Student: The target is tropinone reductase from Colocasia esculenta, with this sequence: MGSIMFISSVASLVALHNMIAYAASKGALNQVTRNLACEWAKDGIRTNCVAPWIIRTSFVEAALQNEEILEEIHSRTPLRRVGETHEVSSLVAYLCMPAASYMMGQVISVDGGMTVNGFYPTHD

The starting minibinder is: GIQYDPARQVFEEEIDSFEEIFDVADLLQVEADSLGVDFGPFDDILVIVYPDENGERKIRVFLMRQ

Modelled complex:
């Protein structure tokens, strides 16, 4: 039995400024996830996808030193912080475990509540 | 070690723990940049988990272009 995991983005789920091409490419991963989950189930292969918001990686760290960027991220994120890599990799690990054996074709956000945060006060 | 397949434009690496995914993805991006391979901001991370010939779980991380 095997597992395939794609790393998409919340840009595939909600509109983010100036990210049309990136959002489209990550949206394609979401659909590929569903197609492979169905097409390769007979081969014992589960396919799922995680969609992170802002996660503290080495490539992102420099941008996070900008206080204005960091405040904008915090104001949109109910948890008022960026995520850490282990908060994404732990979900990837779980989805690859036998305990998740009935989960197929899922796109799951890891976003501190960002994608479900509609019209809500940004300073609380 | 890091392996690059120029025909598929894919970098890949076997890892021992899921916690390594993003560190390895960053390393693969650095390697791509050093070789002049343009993965840009649209590169994708794929993780595959499978049993080897002895039934041991293996985890592979791929950095690939759409």
């Amino acid at each position: 039995m095997g597992s395939i995991m794609f790393i998409s983005s919340v840009a595939s789920l909600v509109a983010l400024h100036n990210m049309i091409a990136y959002a489209a490419s990550k949206g394609a991963l979401n659909q590929v996830t569903r197609n492979l989950a169905c097409e390769w189930a007979k081969d014992g292969i589960r396919t799922n996808c995680v969609a992170p918001w802002i996660i503290r990686t080495s490539f992102v760290e420099a941008a996070l030193q900008n206080e204005e960027i960091l405040e904008e991220i915090h104001s949109r994120t109910p948890l008022r912080r960026v995520g850490e890599t282990h908060e994404v990799s732990s979900l990837v690990a779980y989805l690859c475990m036998p305990a998740a054996s009935y989960m197929m074709g899922q796109v799951i956000s890891v976003d501190g509540g960002m994608t479900v945060n509609g019209f809500y006060p940004t300073h609380d | 070690g890091i392996q690059y397949d120029p025909a598929r434009q894919v970098f890949e690496e076997e890892i021992d723990s899921f916690e390594e995914i993003f560190d390895v993805a960053d390393l693969l991006q650095v390697e791509a940049d050093s070789l002049g391979v343009d993965f840009g901001p649209f590169d994708d991370i794929l993780v595959i988990v499978y049993p080897d010939e002895n039934g041991e779980r293996k985890i592979r991380v791929f950095l690939m272009r759409q």

Tutor: Every structure and binding outcome we discuss is computed by a prediction model, not measured.

Student: With that minibinder as the template, what happens to binding if we go with Q to M at position 29 and D to L at position 44?

Tutor: Predicted binding is roughly unchanged, so the template stays. Leucine trades a salt bridge to target K26 for packing on target F6, while binder D43 gains a backbone hydrogen bond to that lysine. Methionine only grazes target F59, where glutamine packs. Gains and losses may cancel.

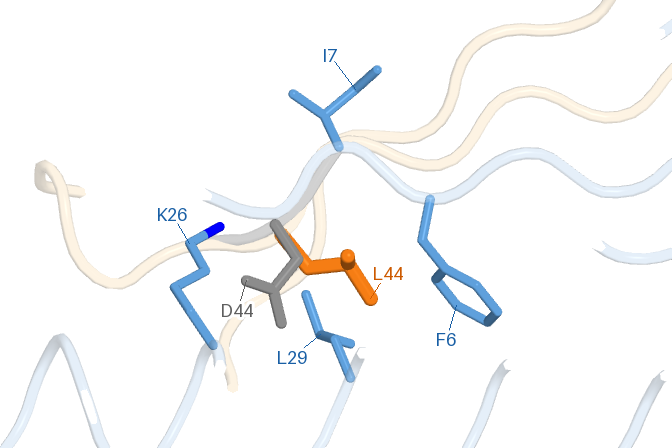
D to L at position 44, with the old side chain gray, the new one orange, and target F6, I7, K26 and L29 blue. The close-ups each come from a single predicted structure, whose polar contacts are dashed; the description keeps to bonds found in a majority of the models.

Student: Would F to V at position 18 be considered an affinity-maturing replacement?

Tutor: No, it sharply erodes predicted affinity. The phenylalanine, on the binder's helix, rests against target V92, A93 and C96. With valine there is no reliable pose, perhaps because it is too small to cover that nonpolar patch.

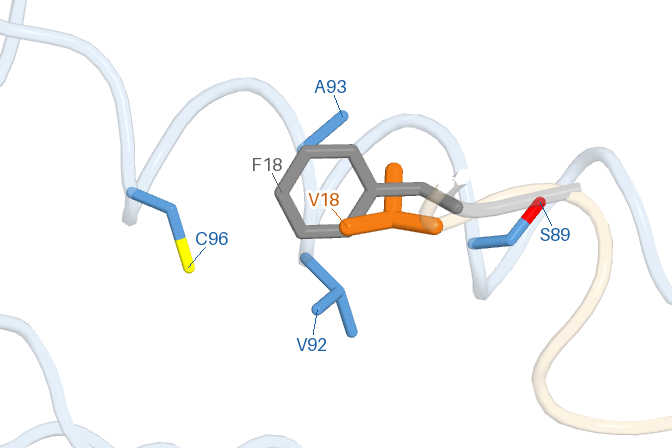
F to V at position 18, near target V92, A93 and C96.

Student: Is binding preserved with F to D at position 18, F to Y at position 22 and D to H at position 26?

Tutor: No, it's predicted to fall greatly, with no dependable placement. In the template, F22 lies against target T57, T85 and V88, and D26 hydrogen-bonds to target S58. Burying a charge at binder position 18 is plausibly costly, but the three effects can't be separated.

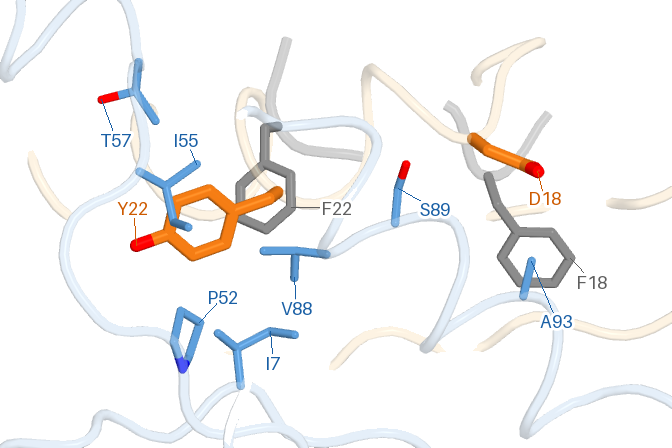
F to Y at position 22 and F to D at position 18, near target T57, V88 and A93.

Student: Describe how the variant with F to V at position 18, L to G at position 46 and Q to E at position 66 binds compared with the template.

Tutor: It is expected to bind far more weakly, and its pose is uncertain. Template L46 covers target F6, and Q66 meets target S25. Glycine may loosen the binder's strand, though the valine replacement already does great harm alone.

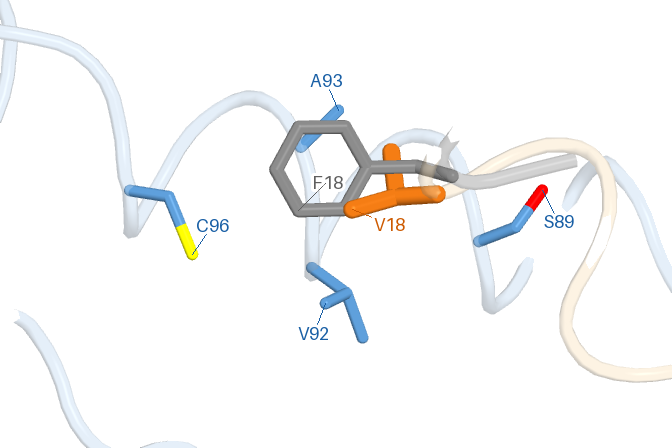
F to V at position 18, facing target S89, V92, A93 and C96.

Student: What happens with V to T at position 24 and L to I at position 46?

Tutor: Predicted binding improves, and this becomes the template. Position 24 makes no steady target contact either way. Isoleucine packs against target F6 as leucine does, and binder Q66 leaves target S25. These contacts don't explain the gain.

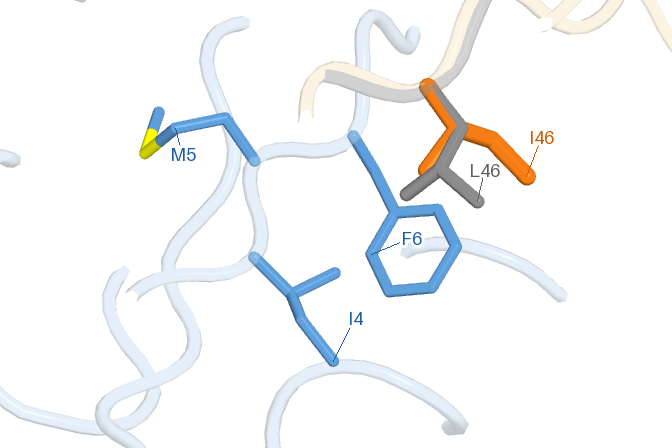
L to I at position 46, beside target I4, M5 and F6.

Student: Would Q to R at position 3, F to D at position 18 and I to L at position 45 mature affinity?

Tutor: No, computed affinity drops steeply, leaving no trustworthy pose. Template Q3 has no lasting target contact, while I45 meets target I7 through both backbone and side chain. Losing the ring at position 18 is a likely cause, though it isn't isolated here.

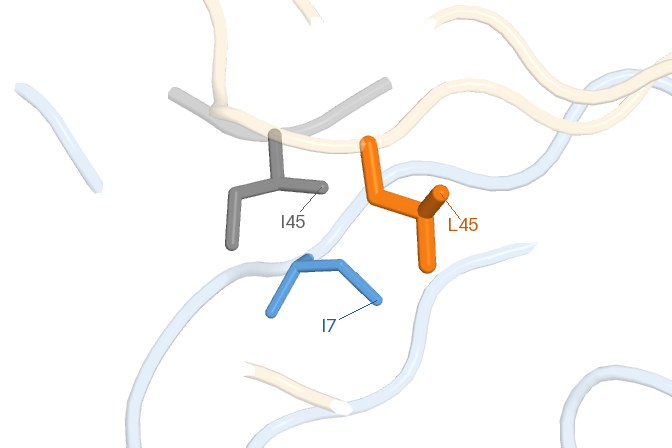
I to L at position 45, beside target I7.

Student: Is binding preserved with I to V at position 48?

Tutor: Yes, essentially preserved in the prediction, and the template stays. Both side chains only brush target S3 and I4, so the extra carbon apparently adds little.

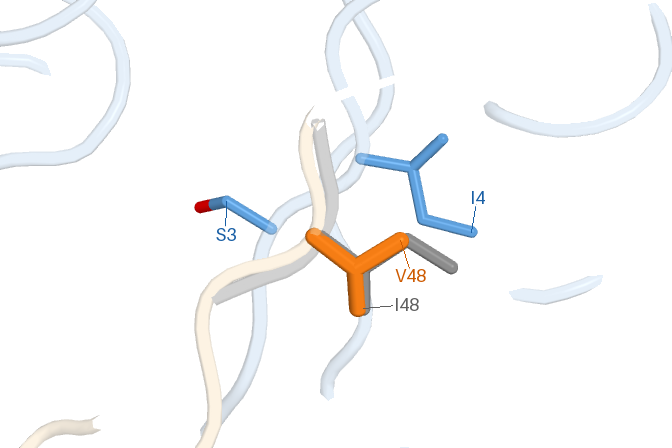
I to V at position 48, near target S3 and I4.

Student: Describe how the variant with D to V at position 43 and I to L at position 46 binds.

Tutor: It is modelled to bind much like the template, so neither replacement is kept. Binder position 43 goes from grazing target K26 to a backbone hydrogen bond with it. Leucine still covers target F6, and binder Q66 regains target S25. Added contacts needn't mean a better design.

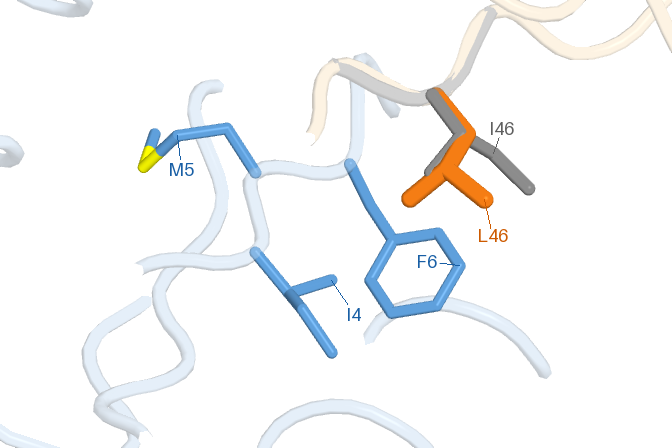
I to L at position 46, beside target I4, M5 and F6.

Student: What happens if we go with F to M at position 18 and V to I at position 49?

Tutor: Predicted binding gets much weaker, with no convincing pose. Template V49 pairs its backbone with target S3 and, like binder F18, touches target C96. Both replacements are hydrophobic, which suggests shape matters here too.

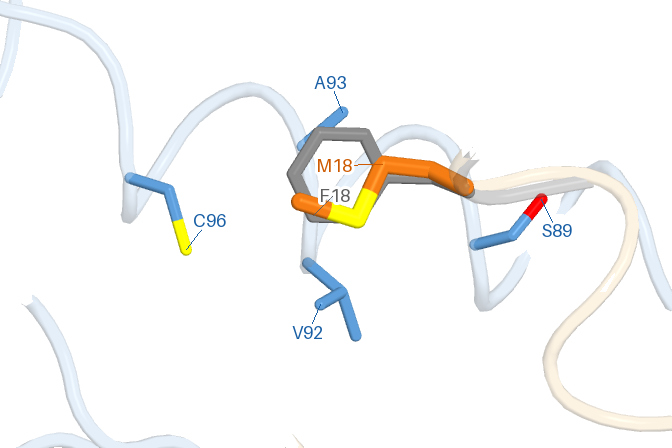
F to M at position 18, near target V92, A93 and C96.

Student: Would F to A at position 18 with I to V at position 46 count as affinity-maturing?

Tutor: No, expected affinity erodes badly, and the binder can't be placed with confidence. Both replacements shrink packing side chains, probably leaving less cover for target F6 and the patch around target V92.

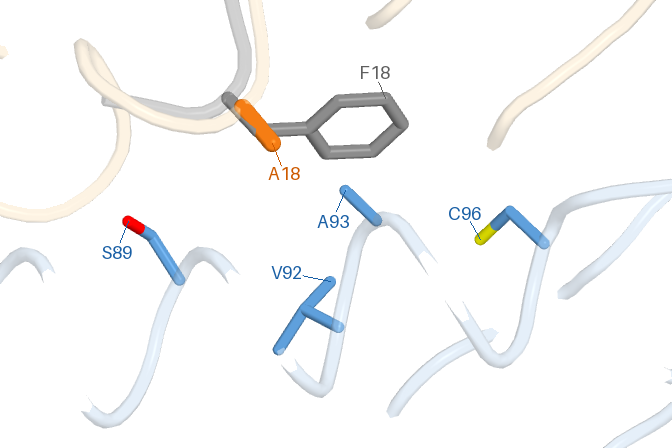
F to A at position 18, near target V92, A93 and C96.

Student: Is binding preserved with D to V at position 44?

Tutor: Preserved and improved, according to the prediction, so this becomes the template. The salt bridge to target K26 goes, while packing on target L29 remains. In the adjoining binder loop, P41 gains contacts with target Y22 and S25, and F42 reaches that serine too. Valine favors strands and may help seat the loop.

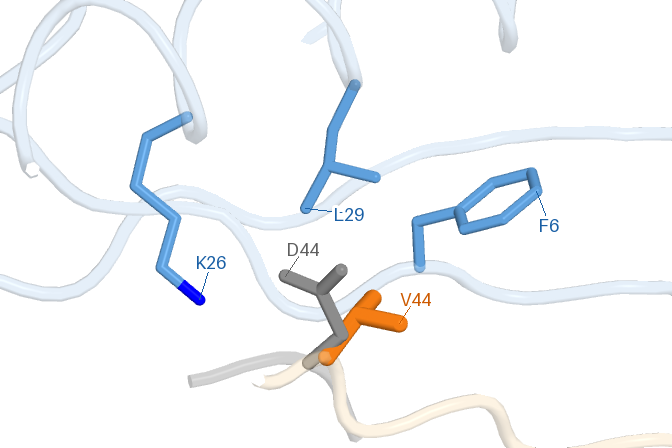
D to V at position 44, among target F6, K26 and L29.

Student: How does the variant with E to L at position 19 bind compared with the template?

Tutor: Far more weakly, the model predicts, with no reliable pose. The glutamate, on the binder's helix, hardly reaches target S89, so its contacts don't account for the loss.

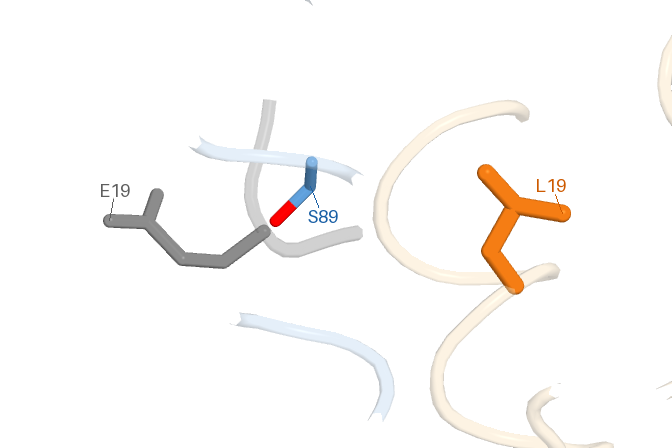
E to L at position 19, near target S89, with the variant laid onto the template's pose.

Student: What happens with V to M at position 47?

Tutor: Computed binding gets much weaker. The backbone hydrogen bond to target M5 survives, and methionine adds packing on target M5 and V92. However, binder P41 loses its contacts, and binder F42 moves from target S25 to Y22. The longer side chain may crowd the interface and unsettle that loop.

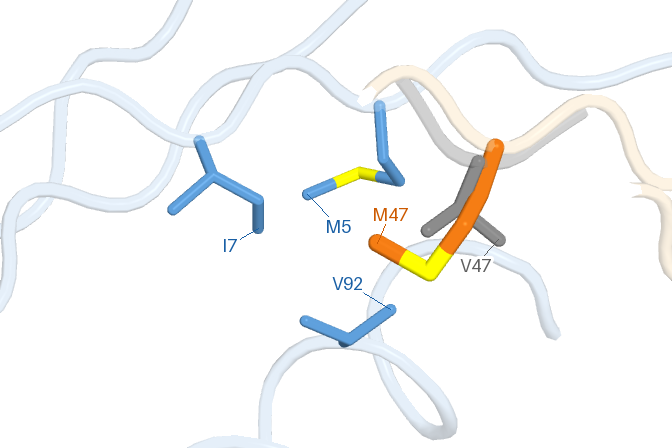
V to M at position 47, among target M5, I7 and V92.

Student: Would F to I at position 22 mature affinity?

Tutor: No, predicted affinity stays flat, and the template is unchanged. Isoleucine loses target T57 but keeps target T85 and V88, which seems to be enough.

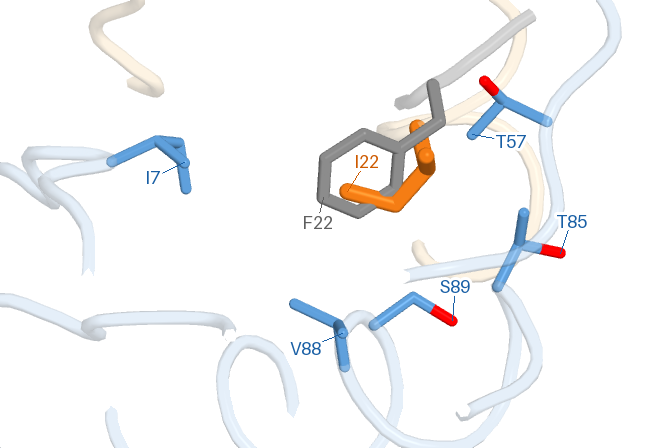
F to I at position 22, near target T57, T85 and V88.

Student: Is binding preserved with E to S at position 12, F to L at position 39 and I to V at position 48?

Tutor: Preserved and improved in the model, and all three enter the template. Positions 12 and 39 have no steady target contact before or after. Binder V48 now packs against target I4, and binder F42 adds target A21 and Y22, while binder P41 and D43 lose contacts. Since valine at 48 alone is neutral in an earlier template, the other replacements may contribute indirectly.

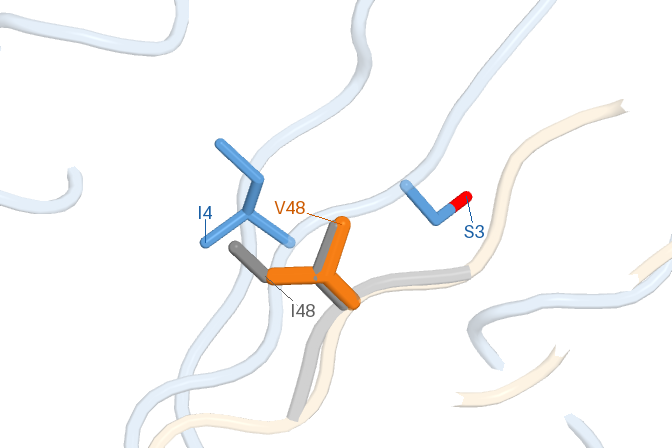
I to V at position 48, beside target S3 and I4.

Student: Describe binding with F to E at position 18, P to R at position 51 and Q to L at position 66.

Tutor: It is predicted to be weaker than the template's. Glutamate keeps target A93 but loses V92 and C96, plausibly because charge suits that patch poorly. Leucine loses glutamine's hydrogen bond to the backbone of target S25, and position 51 only skims target M1 either way.

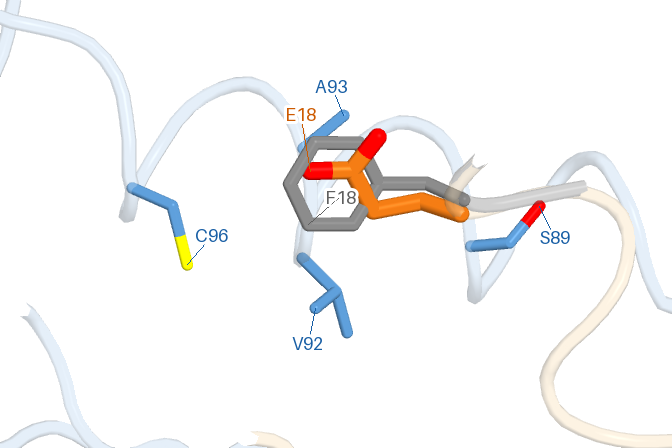
F to E at position 18, near target V92, A93 and C96.

Student: What happens with E to N at position 19, I to L at position 46 and Q to D at position 66?

Tutor: Modelled binding gets weaker. Asparagine gains a hydrogen bond to target S89, and leucine adds target I4. Aspartate hydrogen-bonds to target S25 but lacks glutamine's packing on target S25 and L29. That loss may matter, but no single replacement can be blamed.

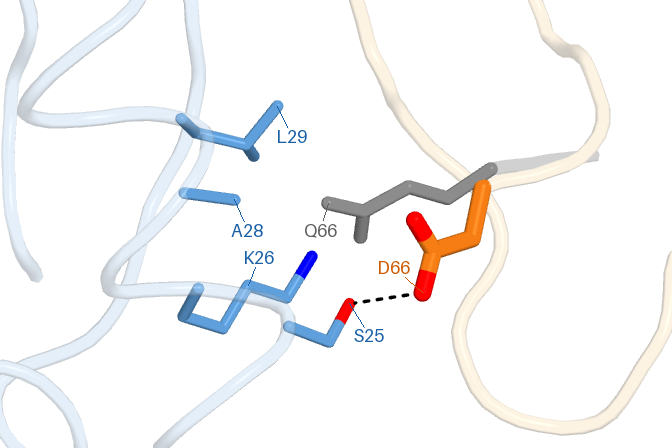
Q to D at position 66, near target S25 and L29.

Student: Would I to W at position 46 with Q to L at position 66 be affinity-maturing?

Tutor: No, it erodes predicted affinity. Tryptophan meets target F6 as isoleucine does, gaining no partner for its bulk. Leucine still touches target S25 but loses the hydrogen bond there and the contact with target L29. Either replacement could be responsible.

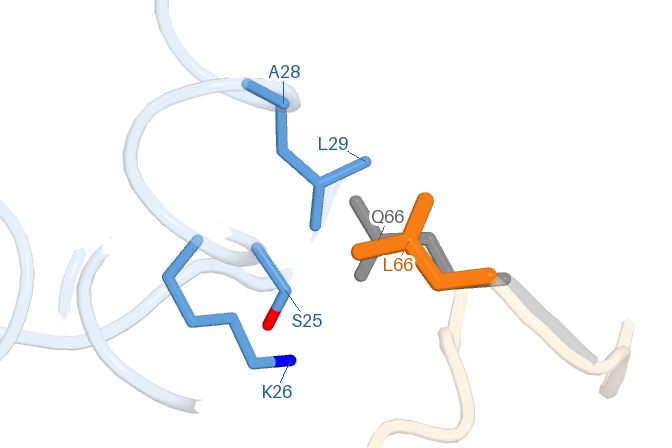
Q to L at position 66, near target S25 and L29.

Student: Is binding preserved with V to E at position 47 and V to S at position 49?

Tutor: No, predicted binding is reduced, and the pose shifts. Backbone pairing with target M5 and S3 disappears, as does position 49's packing on target C96. Binder V44 now pairs with target I7, and binder F42 leaves target A21 and Y22. Polar side chains probably fit this hydrophobic seam poorly.

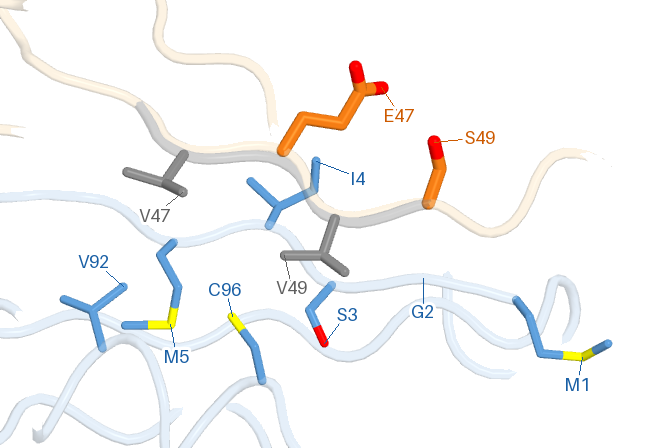
V to E at position 47 and V to S at position 49, near target S3, M5, V92 and C96.

Student: Which design is best overall?

Tutor: The current template, carrying S12, T24, L39, V44, I46 and V48. It is predicted to bind far better than the start, with a confidently modelled interface: GIQYDPARQVFSEEIDSFEEIFDTADLLQVEADSLGVDLGPFDVIIVVVYPDENGERKIRVFLMRQ

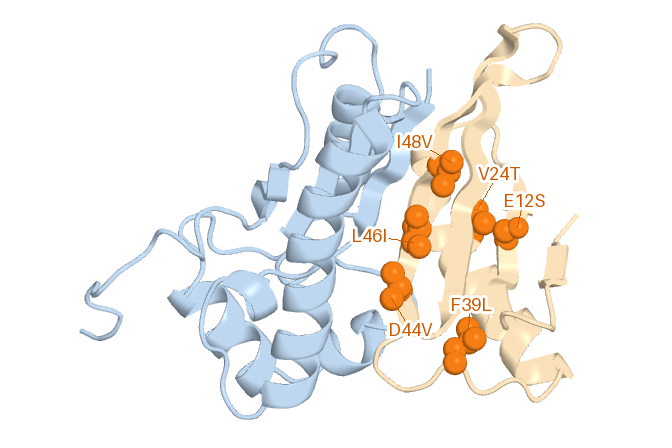
The final complex, with the target pale blue, the binder pale orange and side chains that differ from the start as orange spheres.

Student: What does this target want from a binder?

Tutor: The predictions favor a strand of beta-branched hydrophobic residues. Binder I45, V47 and V49 pair their backbones with target I7, M5 and S3, while binder V44, I46 and V48 cover target L29, F6 and I4.

On the binder's helix, they favor phenylalanine at 18 against target V92, A93 and C96, supported by isoleucine at 21. Position 22 accepts phenylalanine or isoleucine, and binder D26 hydrogen-bonds to target S58. From the binder's loops, F42 covers target A21, Y22 and S25, and Q66 supplies both packing and a hydrogen bond.

They argue against replacing binder F18, since every variant lacking it fares worse, and against leucine at 19, methionine at 47, or a polar pair at 47 and 49.